# Side-chain substitutions in a minibinder against a cupin barrel protein

The target was the Cupin 2 conserved barrel domain protein from Eubacteriales.

Target sequence: MSIDKWTKVNNELIGENADMFIISSENITVSKFEFRETIDLSTHSHKNEQTTIVVEGEMTIKFGTIEKKMSAGDACIIPANVPHCAKISKVPFKSYDIFHPIREDFTNKIGK

Starting minibinder sequence: MKELASKKIAANPDRYTILKIFKKDDGYYLFVIHVFKDGTKFSISLDDLDEEDIKVLLEIARQ

Here is the predicted structure of the unmutated complex.
């Protein structure tokens, strides 16, 4: 399923203090996250490899033995199926998250 | 269309993501290319990006 313009999708993990928008090809989903308030994001995992690129604000992400503080210009890759959590510590916060394979849990929420 | 910048983001030497930023007539494209060790590639193109986000992405790619 292809989604070729930024489409807002509800994401229960991020709550009401943020918005998530996605674009998706058949192979890659990209999420744009925008946080207006600081928050602790609960530990979760997914089969999708995730590349996170921070463009504004500050986040600390934890997975495996890694704890990395990230601000504008920083990026990391979270391997598939690895549990990870994050703290959004400086707002406004904005990141692009790139997933492969596509996040079907996100794309399935569009069009219903 | 003119490539302005390119940046490789790697978790390990076997797999990496390339960000490429291109100038087009009315704005910018960001290409995201995910490359596997066996040469397999998947890509997506993004347009309609905020100008402030493009500025940060260009700074990333120049470093």
């Amino acid at each position: 399923m292809s989604i070729d313009k930024w489409t807002k999708v509800n994401n229960e993990l991020i709550g009401e203090n943020a918005d998530m928008f996605i674009i998706s090809s058949e192979n890659i989903t990209v999420s744009k996250f925008e946080f207006r308030e600081t928050i602790d994001l609960s530990t979760h995992s997914h089969k999708n490899e995730q590349t996170t690129i921070v463009v504004e604000g500050e986040m600390t992400i934890k997975f495996g033995t890694i704890e990395k503080k990230m601000s504008a210009g920083d990026a990391c890759i979270i391997p598939a199926n690895v549990p990870h959590c994050a703290k959004i510590s400086k707002v406004p916060f904005k990141s692009y998250d790139i997933f492969h394979p596509i996040r079907e849990d996100f794309t399935n929420k569009i069009g219903k | 269309m003119k490539e302005l910048a390119s940046k490789k983001i790697a978790a390990n030497p076997d797999r990496y993501t390339i960000l490429k930023i291109f100038k087009k007539d009315d704005g910018y494209y960001l290409f995201v290319i995910h490359v596997f060790k066996d040469g397999t590639k998947f890509s997506i193109s993004l347009d309609d990006l905020d100008e402030e986000d493009i500025k940060v992405l260009l700074e990333i790619a120049r470093q």

All structures and binding outcomes described here are a model's in silico predictions, not measurements.

## Strand 4, the adjoining loop and the helix

The first design changed F to Y at position 42, in binder strand 4, where the phenyl ring lay against target N27, I28 and H100. The substitution was predicted to strengthen binding. Y42 kept the same partners, while binder N12 gained a hydrogen bond to target E49 and binder I9 and A11 lost their packing on target I77. A hydroxyl-bearing ring may suit this partly polar site. This design became the baseline, the best so far, against which the next was built and judged.

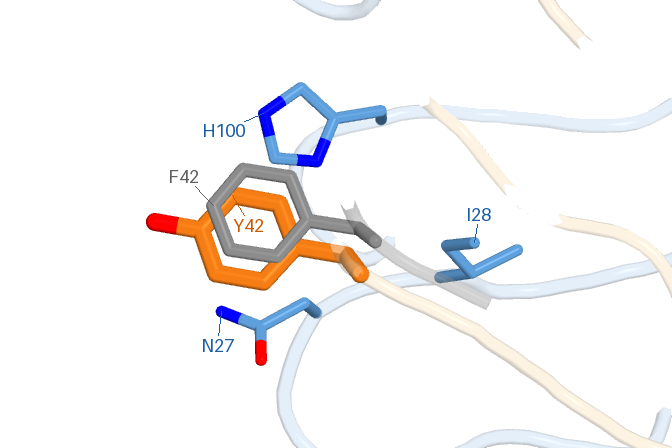
F to Y at position 42 beside target N27, I28 and H100, with the old side chain gray, the new one orange and target residues blue. Each close-up shows one of several predicted models, with close polar atoms joined by dashes; the text counts only contacts that most of the models share.

In the binder helix, V to D at position 56 replaced a side chain that rested on target V55 and A72. Predicted affinity fell. D56 formed a salt bridge with target K94 but left A72, and binder I44 and L46 came away from target V30. The new ion pair probably could not repay the cost of placing a charge on a nonpolar patch.

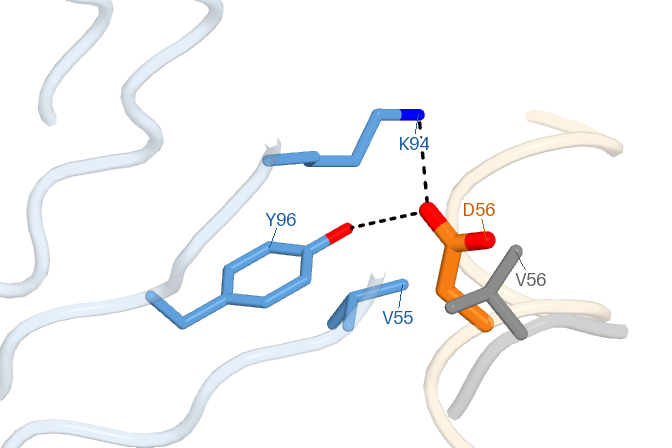
V to D at position 56 near target V55, K94 and Y96, with the old binder laid onto the new pose.

The loop after strand 4 received L to Y at position 49, where leucine packed against target Y96. This was predicted to diminish binding. The tyrosine only grazed target W6 and Y96, suggesting that its rigid ring fitted between these aromatics less well than leucine had.

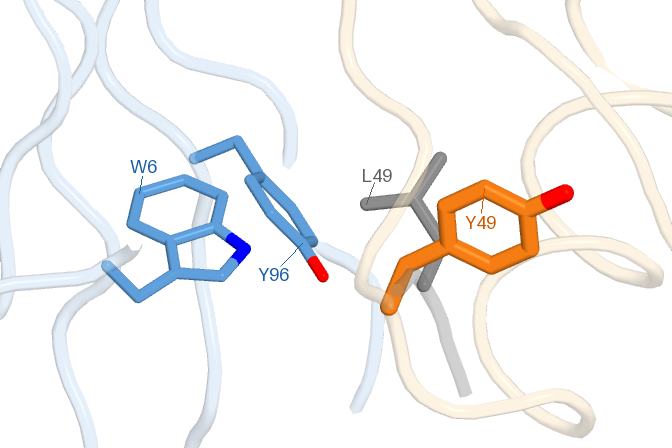
L to Y at position 49, with target W6 and Y96.

Farther along the binder helix, I to M at position 60 altered a residue that leaned on target G73. Predicted affinity increased. M60 retained G73 and also reached target I53, while binder I9 added packing on target T51 and A75. The longer, flexible side chain probably covered nonpolar surface beyond the reach of isoleucine. M60 joined Y42 in the baseline.

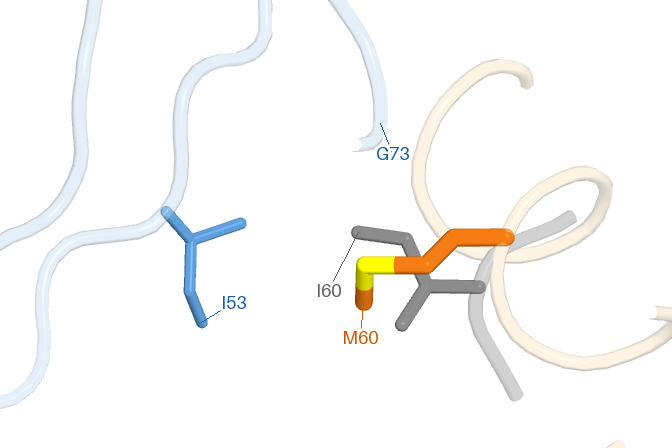
I to M at position 60, with target I53 and G73.

## Nonpolar contacts of the sheet and helix

In binder strand 2, L to I at position 19 modified another contact with target I53. Predicted affinity was essentially unchanged, and leucine stayed. I19 only brushed I53, but binder T17 began to pack on target T51, which may have offset the looser fit.

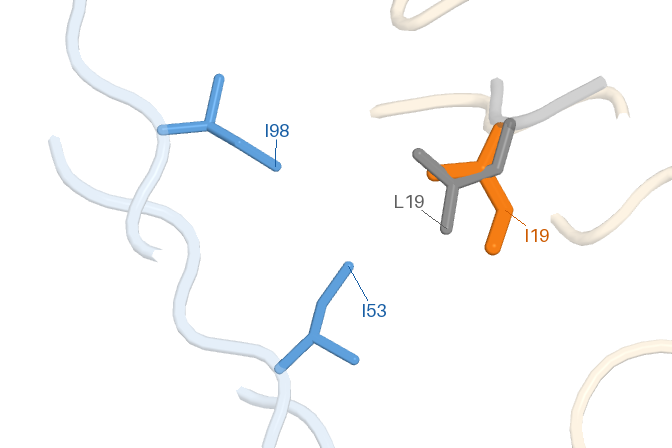
L to I at position 19, with target I53 and I98.

The next design carried V to L at position 56, the helix site facing target V55 and A72. It was predicted to weaken binding. L56 touched the same residues, so the contacts did not explain the loss. Since aspartate had also fared poorly, the site may have depended on valine's shape as well as its nonpolar character.

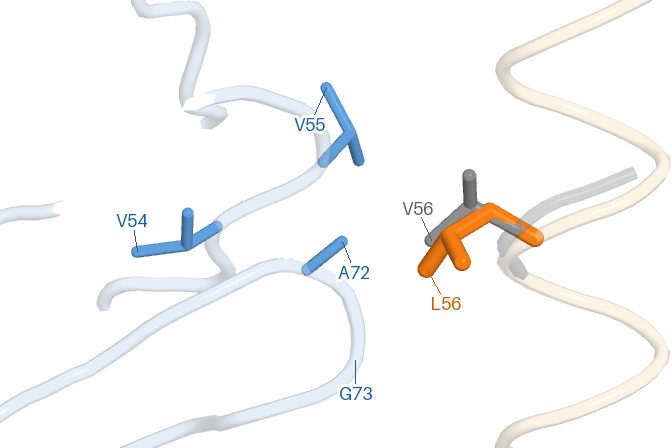
V to L at position 56, with target V54, V55, A72 and G73.

With I to Q at position 44, a polar side chain entered strand 4 where isoleucine had been nestled among target I23, S24, S25, I28 and V30. Predicted affinity decreased. Q44 hydrogen-bonded to target S25, including its backbone, but of the original packing only I28 remained. Hydrogen bonds that compete with water were probably a poor exchange for broad hydrophobic burial.

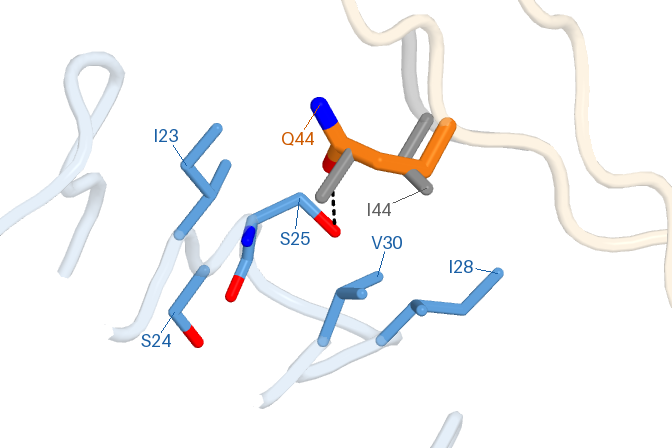
I to Q at position 44, with target I23, S24, S25, I28 and V30.

Binder strand 1 was altered by I to E at position 9, whose isoleucine covered target T51, I53, A75 and I77. The change was predicted to diminish binding. E9 made only glancing contact with I77, as might be expected of a carboxylate facing a largely nonpolar surface.

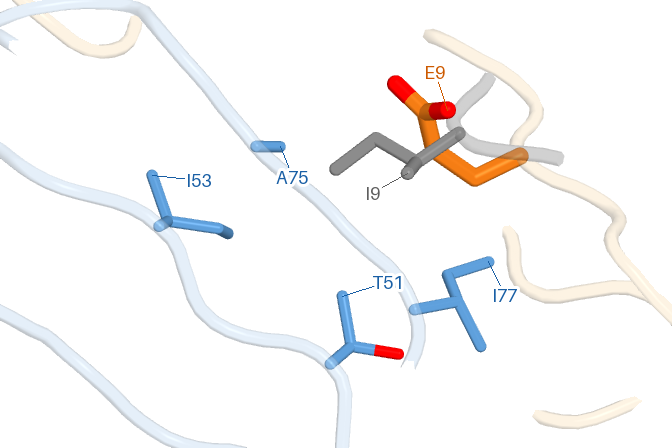
I to E at position 9, with target T51, I53, A75 and I77.

Another design placed V to I at position 56, again opposite target V55 and A72. Predicted affinity held about level, and valine was retained. I56 preserved both contacts. Isoleucine, like valine and unlike leucine or aspartate, branches at the β-carbon, so this shape may have been what the site preferred.

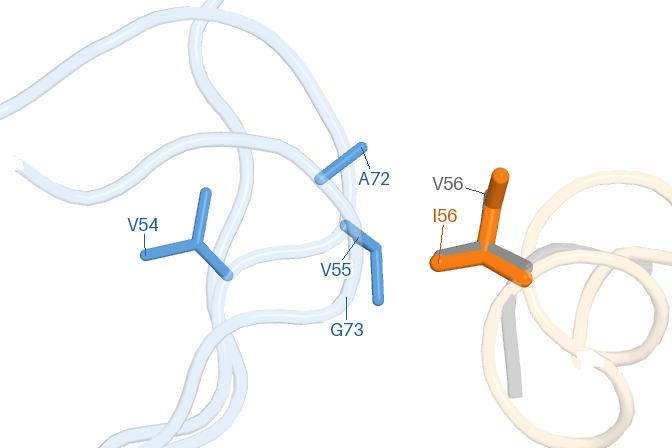
V to I at position 56, with target V54, V55, A72 and G73.

## Strands 1 and 4

The substitution I to G at position 9 removed the binder side chain lying across target T51, I53, A75 and I77. It was predicted to weaken binding. G9 scarcely reached I77 and lost the rest. Because glycine carries no charge, lost packing seemed a better common explanation at this position than charge alone.

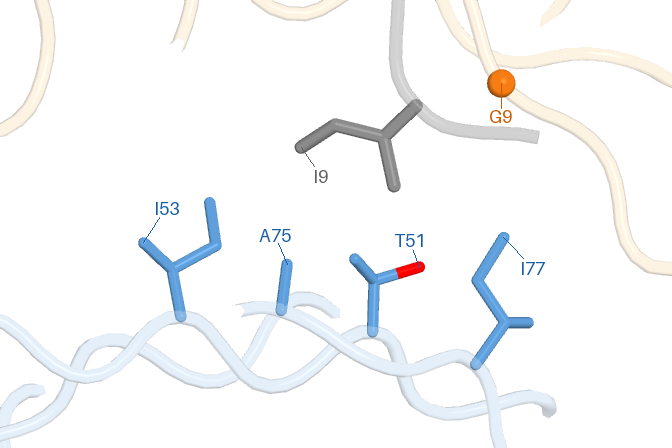
I to G at position 9, with target T51, I53, A75 and I77.

In strand 4, I to L at position 44 rearranged the side chain held by target I23, S24, S25, I28 and V30. Binding was predicted to stay much the same, and the baseline kept isoleucine. L44 maintained all these contacts. Taken with the glutamine result, this suggested a need for hydrophobic bulk, with some freedom in branching.

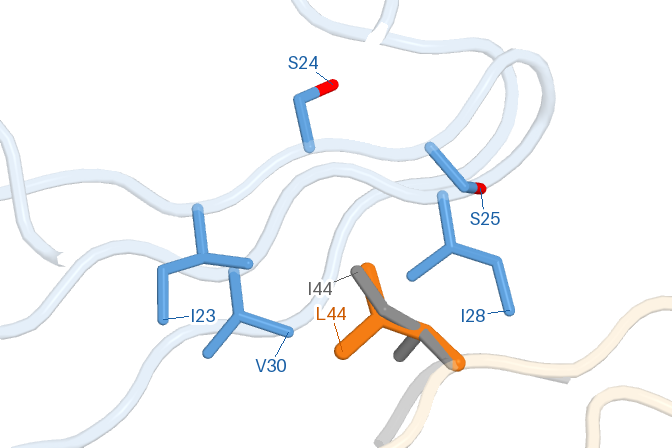
I to L at position 44, with target I23, S24, S25, I28 and V30.

A to G at position 10 trimmed a strand 1 residue that only skimmed target I77. Predicted affinity hardly moved, and the substitution was not adopted. G10 made the same marginal contact, so the alanine methyl group had probably contributed little.

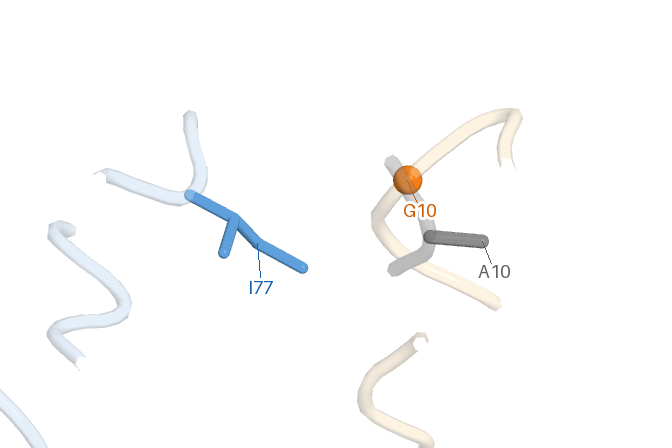
A to G at position 10, with target I77.

Next door, I to Q at position 9 put a neutral amide in place of the isoleucine spanning target T51, I53, A75 and I77. Predicted affinity fell. Q9 touched A75 and I77 only lightly. Charged, minimal and neutral polar replacements had thus all lost the packing, pointing to a need for a substantial hydrophobic side chain.

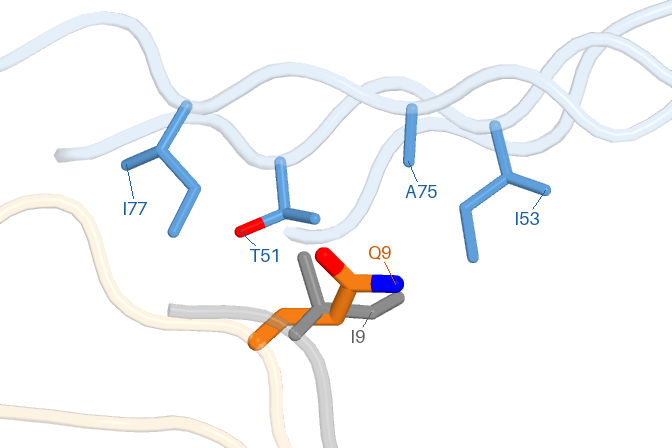
I to Q at position 9, with target T51, I53, A75 and I77.

## The interface margins and the helix face

In binder strand 3, K to T at position 37 replaced a lysine that had no persistent contact with the target. This was predicted to boost binding greatly. T37 itself only brushed target E49 and H100, but packing changed elsewhere. Binder I33 took over from V32 on target I98, binder I9 traded target I53 for C76, binder T17 settled on target T51, and binder F36 left target H100.

The direct contacts of T37 did not account for so large a gain. Threonine favors β-strands and may have helped the binder sheet sit differently against the target. T37 entered the baseline alongside Y42 and M60.

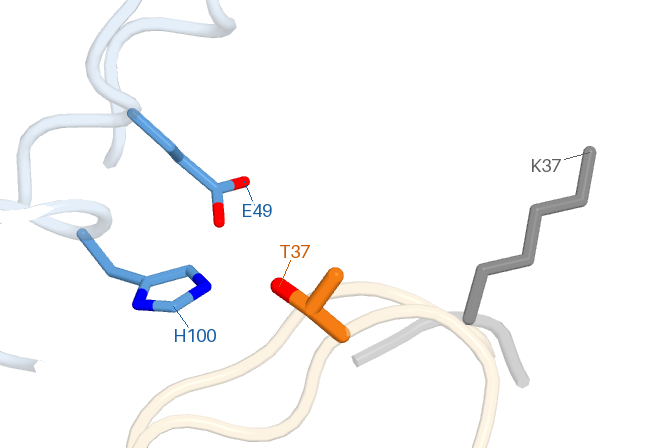
K to T at position 37 near target E49 and H100, with the old binder laid onto the new pose.

On the binder helix, L to F at position 57 enlarged a residue that packed on target V55. Predicted affinity showed no real change, so leucine remained. F57 kept V55 and extended to target I53 and Y96. The site evidently had room for a ring, but the wider contact brought no clear benefit.

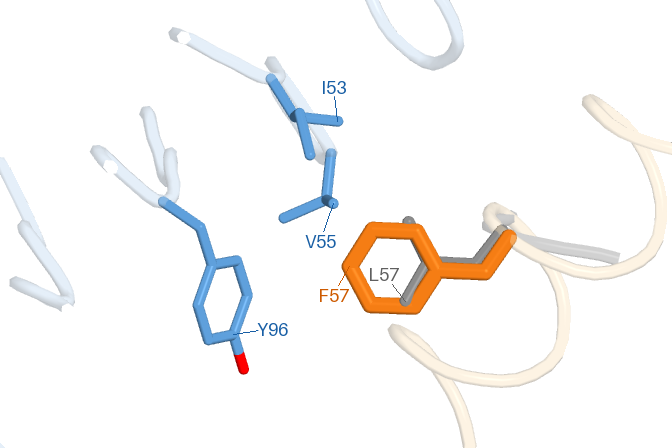
L to F at position 57, with target I53, V55 and Y96.

D to E at position 14 lengthened an acidic residue in a binder loop that made no lasting contact with the target. The design was predicted to bind about as well as the baseline and was not carried forward. E14 likewise stayed clear of the target, which probably explained the indifference.

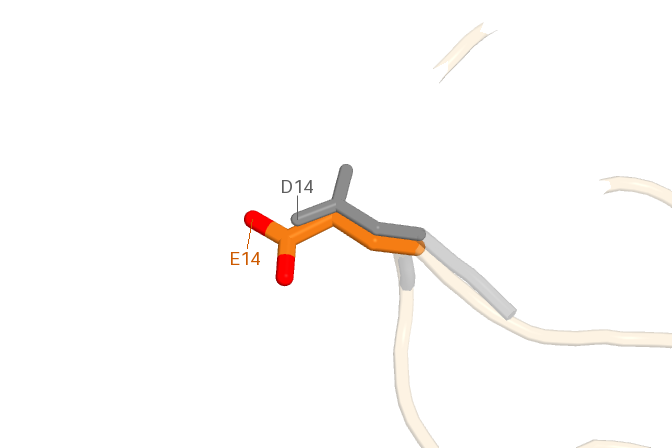
D to E at position 14, with no target residue close enough to be drawn.

## What the target wants from a binder

The best design overall combined F to Y at position 42, I to M at position 60 and K to T at position 37. It was predicted to bind far more strongly than the starting design, with a confidently modelled interface.

Best design sequence: MKELASKKIAANPDRYTILKIFKKDDGYYLFVIHVFTDGTKYSISLDDLDEEDIKVLLEMARQ

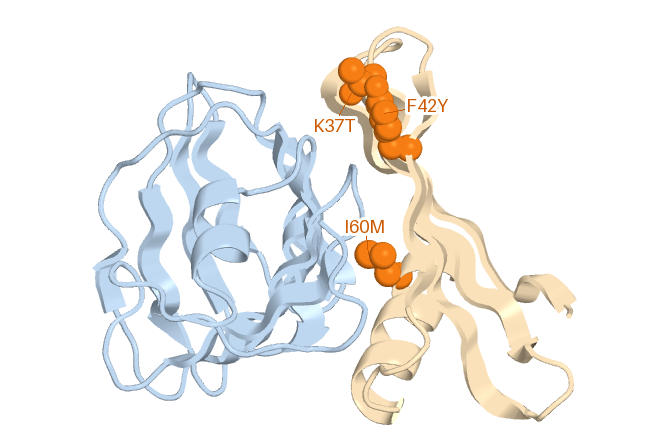
The whole final complex, with the target pale blue, the binder pale orange and side chains that differ from the start as orange spheres.

The predictions favored a binder that covered the target's exposed strands with well-fitted nonpolar side chains. Binder position 9 called for a hydrophobic residue such as isoleucine over target T51, A75 and I77. Position 44 accepted isoleucine or leucine against target S24, S25, I28 and V30. Position 56 preferred β-branched valine or isoleucine on target V55 and A72, and position 60 did better with methionine spanning target I53 and G73.

Around these sites, the predictions favored binder Y42 beside target N27, I28 and H100, binder L49 on target Y96 and, most markedly, threonine over lysine at position 37. Binder D50 and D53 formed salt bridges with target K94, and D53 hydrogen-bonded to target Y96, although neither aspartate was tested by substitution. The changes tried at binder positions 10, 14, 19 and 57 made little difference.

The predictions argued against polar or charged residues at the nonpolar sites, even where they added a hydrogen bond or salt bridge, and against glycine at position 9, tyrosine at position 49 and leucine at position 56.